Q: What chemical problem does this site pose for a binder?

A: The target is RPABC3, a subunit shared by RNA polymerases I, II and III, here from Pelagomonadales. The site combines strands, short helices and loops, with greasy and aromatic side chains lying among charges and exposed backbone. A binder has to cover the nonpolar parts without stranding polar groups away from water. Every structure and effect described here is computed, and none is measured.

Q: These are the sequences.

Target: MAGVVFQDDFEVAQINPEGAKFEKVNRLVCKGVVYEIEFLIDVNSELFECEEGDKLTVALATSLSVDGVSEAKAIDYARGAKASLLDQFDYAMHGTVYKFEHVKDTKVEAYVSHGGLLARFRGDQRHLKKLKVDAEVYTLLRKGSA

Starting binder, a 94-residue minibinder: GEEEALRELFKFALEELAKLDFNSEKSFEITYGTAFSIIFKLSKELGYSPSIAAQAYYVISEHFEDEEEFIKFRKKNMGKIVEELLEKFKELKQ

This is the structural model for those sequences.
């Protein structure tokens, strides 16, 4: 649990609803299964294949290492617990939370950039309040379980 | 062991990254933004744990400090680069 600042299940509702912006990039528009969260993400389509209707588990983690060690120690294999988090996922990107906005009432939008590939979460602030601007995160995706 | 797995992963990851067309600004942004994704996928295909992928990514990102370094590595001896990455890994583990 330490280091994971967001995790939820989503269903892929649309792929490239306004057309593809870049070759080899798919924009997925997803809807939360448990909570009413809209999730949009650009993925490398050569590395992550999915179809509309697919289920995704999505997690954001601020570190792949056990808390209480320096950033240099984030690479340390002796922290096998962080490695087991990655075992649960099929696709990962590294990025920065660059914007967090109130939309209306209790709704917020959080934005993550992975070298120009976007992820956006729109939902109630109680679900997204752990996302902090300028935080580095790993965006982790797994296609749904059977 | 760990060093042997990293040597192999560095080699294959750099080979995959070298295949990408850096002449297109859009292609470069996708490659730079998904470098971790590429390394993670290769680690799984090679049968290594994802912790090795995370370590390889960290070492590669520290060695190539910015996008200009990514562009230049294609012109260097791949074997020499792999050994430099292994030396960087050992330094970072201290």

Each mutant is compared with the parent, the best design so far. What does F36W do, in the binder's second helix?

A: It is predicted to be very harmful. The parent's F36 rests against target L86, A92, M93 and Y138, and with tryptophan no reliable complex emerges. The patch suits a hydrophobic group, but the larger indole probably does not fit.

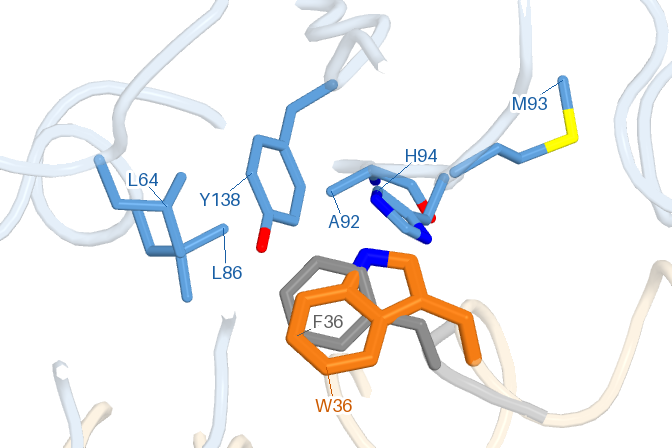
F36W near target L86, A92, M93 and Y138, with the old side chain gray, the new one orange and target residues blue. Throughout, dashed lines are the polar contacts of just the one model drawn; the text goes by what most predictions agree on, which may be fewer bonds.

Q: And Q55F, in the third helix?

A: This swap is predicted to impair binding. Binder Q55 lies against target I75 and Y77, while the mutant has no dependable placement. Those neighbors might seem to invite an aromatic partner, but a rigid ring may need more room than flexible glutamine does.

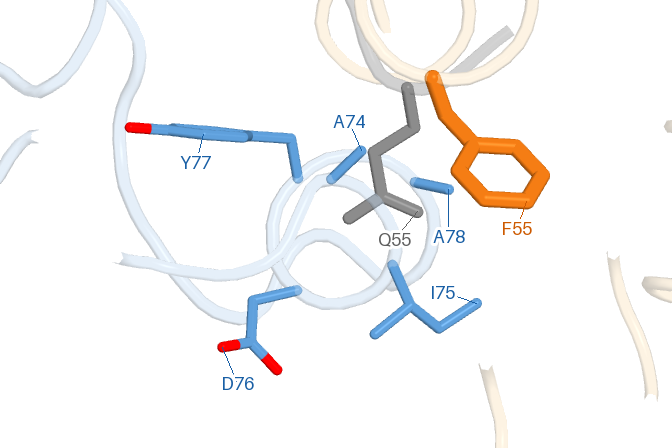
Q55F beside target I75, Y77 and A78.

Q: What about I52V, in the same helix?

A: It is computed to be unfavorable. Binder I52 has no consistent contact with the target, yet trimming one methyl group leaves the docking uncertain. The contacts do not explain this.

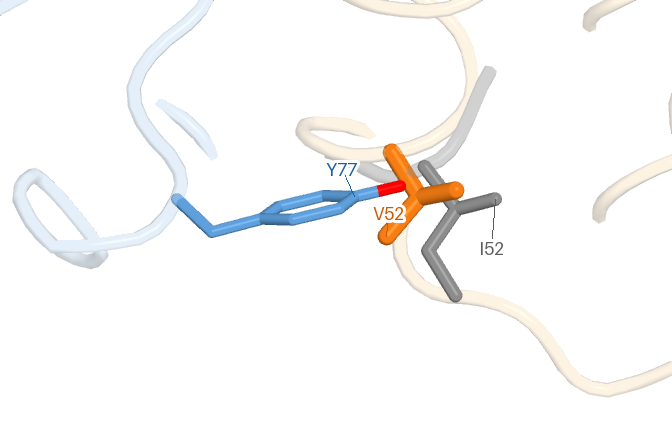
I52V near target Y77, with the mutant laid onto the parent's pose.

Q: How does G33S/F36V/A53L fare?

A: The combination is predicted to impair binding severely, and no credible pose remains. In the parent, G33 grazes target H94, H114 and G115, F36 covers the patch around A92, and A53 makes no lasting contact. Serine could crowd a close approach, valine could underfill the patch, or leucine could disturb the binder's fold. These possibilities cannot be separated.

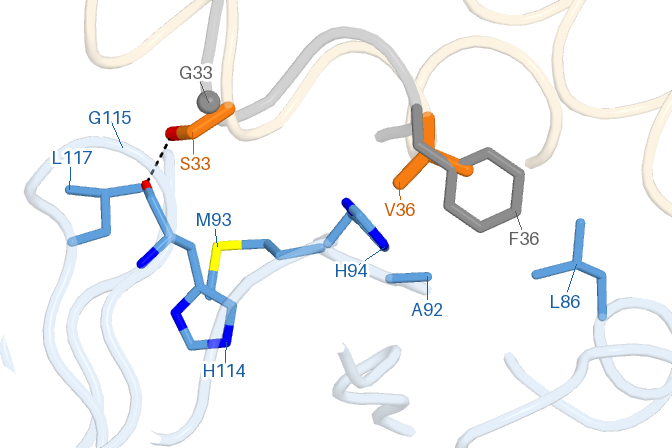
F36V and G33S near target A92, M93, H94, H114 and G115.

Q: What happens with P50K, early in the third helix?

A: The swap is computed to be strongly unfavorable. Binder P50 nestles against target L86 and D87, whereas the lysine mutant finds no convincing orientation. Lysine could in principle pair with the aspartate, but proline's compact ring and its restraint on the backbone may matter more.

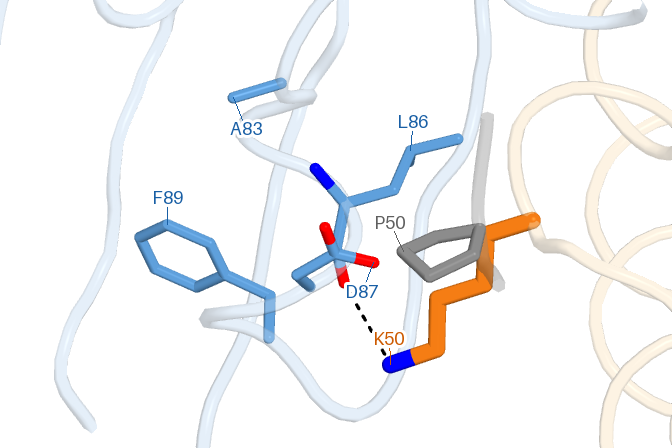
P50K beside target L86 and D87.

Q: And L20Q, in the loop after the first helix?

A: It is predicted to be helpful. Neither leucine nor glutamine here steadily touches the target, and binder K44 even loses its hydrogen bond to the backbone of target F89. The contacts therefore offer no reason for the gain, though a polar residue might suit the loop better. L20Q joins the parent.

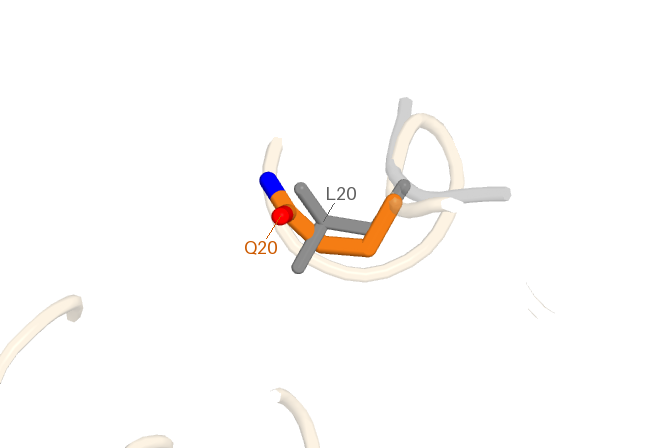
L20Q, with no target residue close enough to be drawn.

Q: What does K93V do, near the binder's C-terminus?

A: The swap is predicted to improve binding. Lysine has no regular partner, while valine just brushes target I75 and A78, nonpolar neighbors that plausibly prefer it to a charge. Elsewhere, binder E29 gains a backbone-to-backbone hydrogen bond with target G116, and binder Y58 meets target K73, so part of the benefit may be indirect. K93V is carried forward.

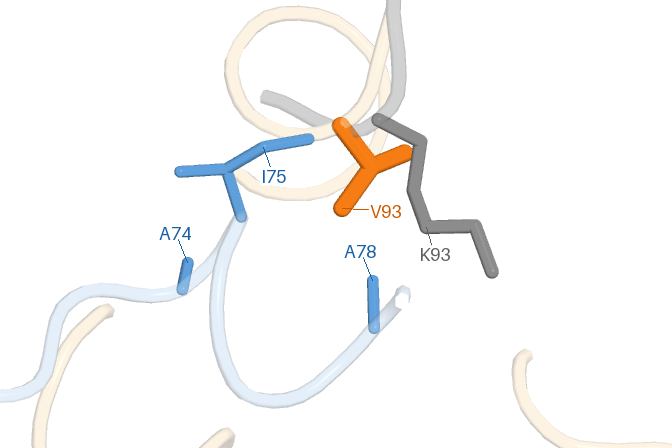
K93V near target A74, I75 and A78.

Q: How about F40L, in the second helix?

A: A large effect: it is predicted to be harmful. Binder F40 spreads across target L86, F89, Y91 and A92, and with leucine the complex cannot be placed with confidence. Leucine keeps the hydrophobic character, so the missing ingredient is probably the reach and flat face of the ring.

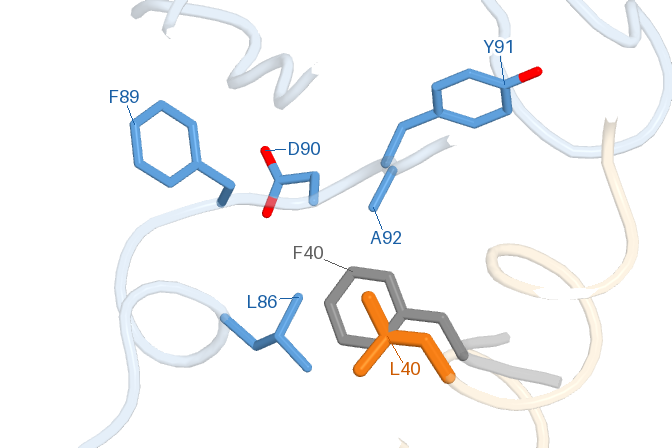
F40L among target L86, F89, Y91 and A92.

Q: What is the outcome for F22K/N23H/Y58F?

A: Together they are computed to be highly unfavorable. In the parent's loop, F22 leans on target K24 and V25, and N23 hydrogen-bonds to target E23. Their replacements lose these contacts. Binder residue 58, without its hydroxyl, moves from target K73 and A74 to Y138 as the whole pose shifts. Release of the loop is a plausible cause, although no swap is tested alone.

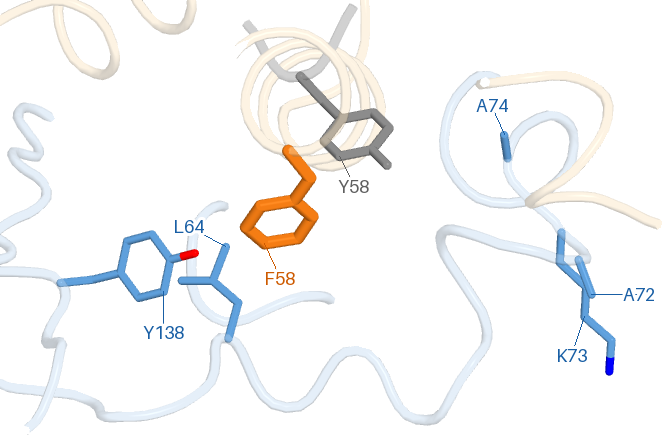
Y58F near target K73, A74 and Y138.

Q: And K19R/F36L/Q55A?

A: This set is predicted to improve binding, and all three swaps enter the parent. Binder residue 19 has no steady target contact as lysine or arginine. L36 keeps target A92 and Y138 and picks up L64, giving up the phenylalanine's contacts with L86, M93 and H94. A55 sits against target A74 and A78, where glutamine meets Y77 and A78.

Binder E2 and I52 also reach target A78, while E29 trades its bond to G116 for packing on G115, and Y58 leaves K73. Smaller side chains may let the helices settle closer, but the credit belongs to the group.

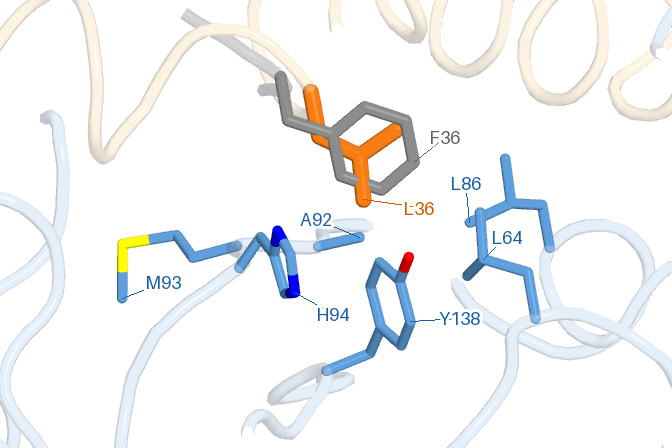
F36L near target L64, A92 and Y138.

Q: What does F40L do in this new parent?

A: It is again predicted to impair binding, though less sharply. This time the pose is readable: F40 touches target L86, F89, D90 and Y91, but leucine retains only L86. Binder D21 and F22 also lose their hold around target K24, and new contacts with target V25 and N44 do not make up the difference. Both backgrounds point to a need for the ring.

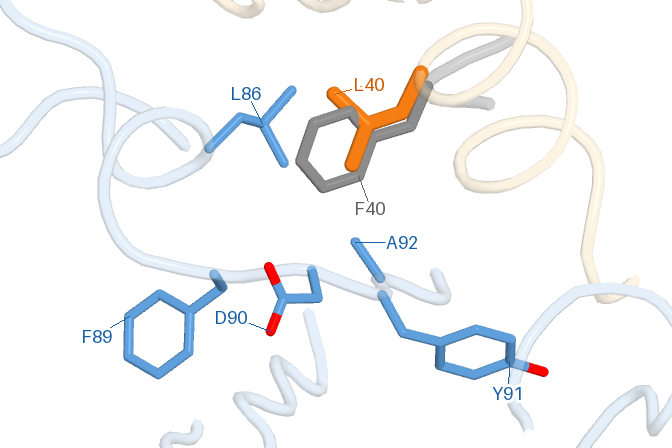
F40L beside target L86, F89, D90 and Y91.

Q: What about A55M?

A: It is predicted to be markedly harmful. Alanine fits against target A74 and A78, whereas methionine only skims A72. The binder shifts, and its E2 comes away from target A78. Taken with Q55F, this suggests limited room beside the target's helix, where glutamine is accommodated but hydrophobic bulk is not.

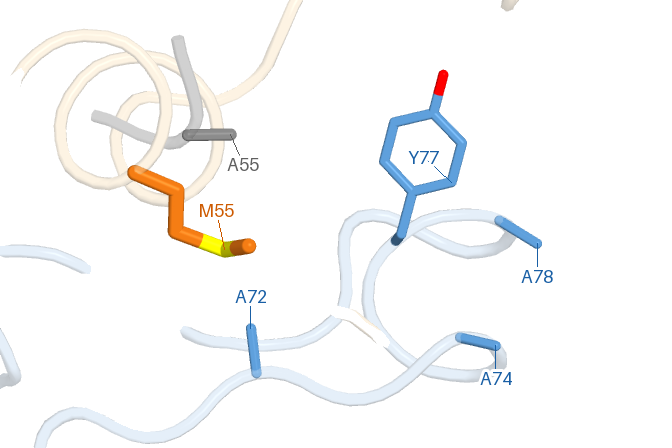
A55M near target A72, A74 and A78.

Q: And K26E, in the loop before the second helix?

A: The charge reversal is computed to be unfavorable. Either side chain lies against target F22, but binder D21 loses its backbone hydrogen bond to target K24, and the binder's own F22 leaves target K24 and V25. Gains elsewhere, including a hydrogen bond from binder T34 to target N44, do not compensate. An added negative charge may unsettle a loop that sits near target E23.

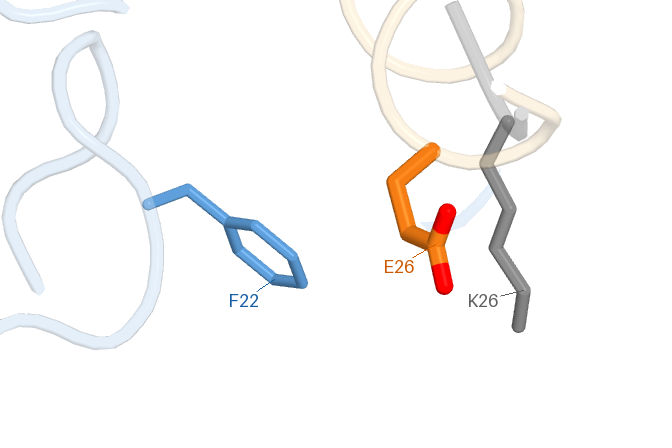
K26E beside target F22.

Q: How does E2V/Y57T/V59L turn out?

A: It is predicted to impair binding greatly, with no trustworthy arrangement of the two chains. In the parent, E2 touches target A78, Y57 both hydrogen-bonds to and rests on target H94, and V59 barely reaches target A74. Threonine keeps a hydroxyl but is probably too short to replace tyrosine. Either of the other swaps could also contribute.

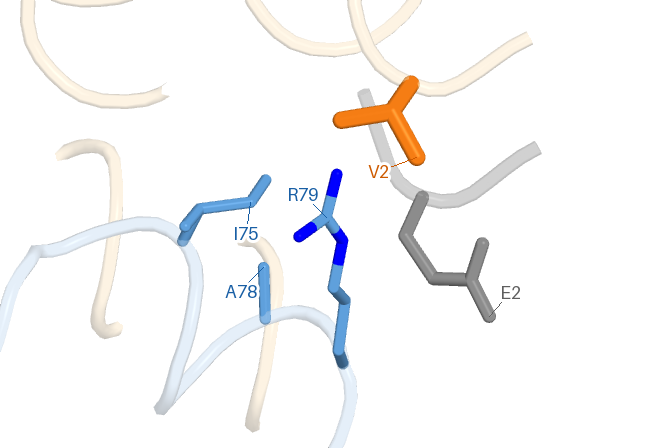
E2V near target I75, A78 and R79, with the mutant laid onto the parent's pose.

Q: What about F22Q/E29Q/G33F?

A: This mutant is computed to be very unfavorable. Binder residue 22 loses target K24 and V25, residue 29 loses target G115, and the loop's contacts through D21, N23 and S24 weaken or disappear. The new F33 does press on target H114 and G115, which glycine only grazes. That bulk might lever the loop away, or the loss of the ring at 22 might release it. An added contact need not mean a better interface.

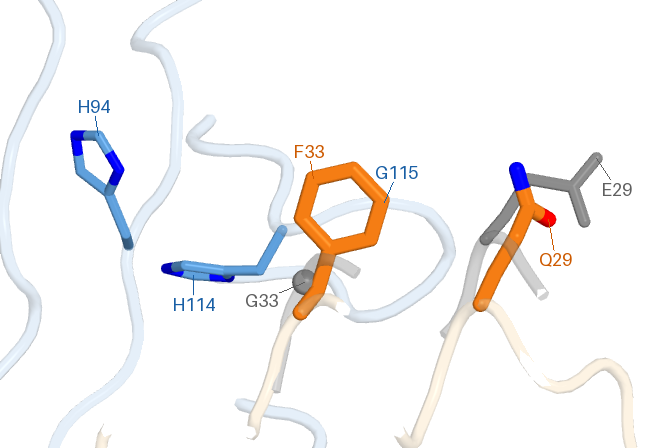
G33F and E29Q near target H94, H114 and G115.

Q: And Y57A by itself?

A: On its own it is predicted to be highly harmful. Alanine can supply neither the hydrogen bond nor the ring contact that binder Y57 offers target H94, and no well-defined pose survives. This supports the suspicion about Y57T, though it does not show whether the hydroxyl or the ring matters more.

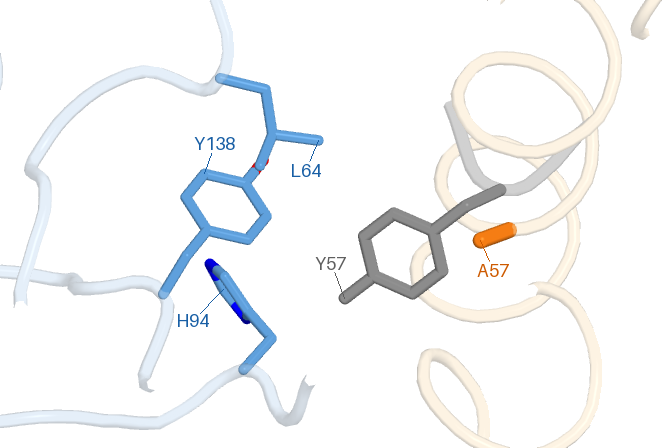
Y57A near target L64, H94 and Y138.

Q: What does S37A do, in the second helix?

A: It is predicted to be helpful and is kept. Like serine, alanine lies against target Y91 and makes a backbone-to-backbone hydrogen bond with target A92. The starting design's extra bond from the serine side chain is already absent in this parent. With contacts unchanged, a likely explanation is that alanine favors the helix and avoids burying an unpaired hydroxyl.

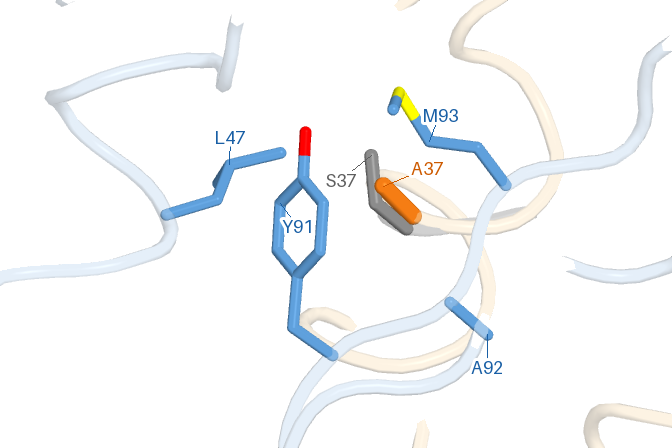
S37A beside target Y91 and A92.

Q: Which design is best overall?

A: The one carrying K19R/L20Q/F36L/S37A/Q55A/K93V. It is predicted to bind far better than the starting design, with a confidently modelled interface.

Its sequence: GEEEALRELFKFALEELARQDFNSEKSFEITYGTALAIIFKLSKELGYSPSIAAAAYYVISEHFEDEEEFIKFRKKNMGKIVEELLEKFKELVQ

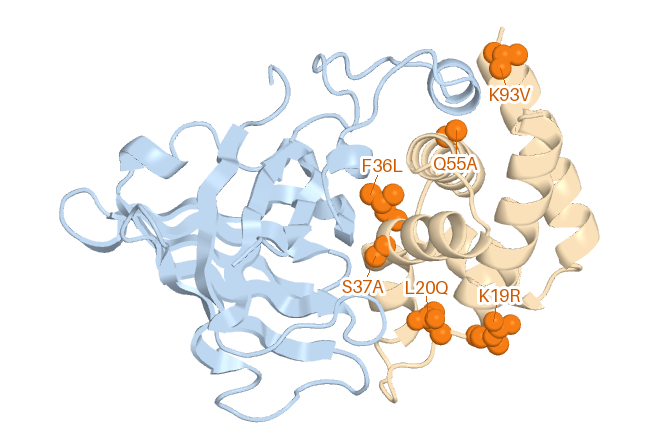
The final complex, with the target pale blue, the binder pale orange and side chains that differ from the start as orange spheres.

Q: So what does this target want from a binder?

A: The predictions favor two aromatic anchors, each tested by single swaps: binder F40 over target L86, F89, D90 and Y91, and binder Y57 against target H94. Between them, leucine at 36 suits the patch of target L64, A92, M93 and Y138, while alanine at 37 lies by the target's strand and keeps the backbone hydrogen bond.

Along the target's helical stretch, they favor compact nonpolar residues: binder P50 against target L86 and D87, I52 and A55 by target A78, and V93 by target I75. In the final model, binder E2 also forms a salt bridge with target R79. The binder's loop does best with Q20 and K26, and with F22 and N23 holding target E23 to V25. Support for the choices at 22, 23, 36 and alanine at 55 comes from combined swaps, so it is less certain.

The predictions argue against shrinking either anchor, placing tryptophan at 36 or phenylalanine or methionine at 55, and introducing lysine at 50 or glutamate at 26. Overall they favor nonpolar side chains sized to the space available, with the backbone and tyrosine hydrogen bonds preserved.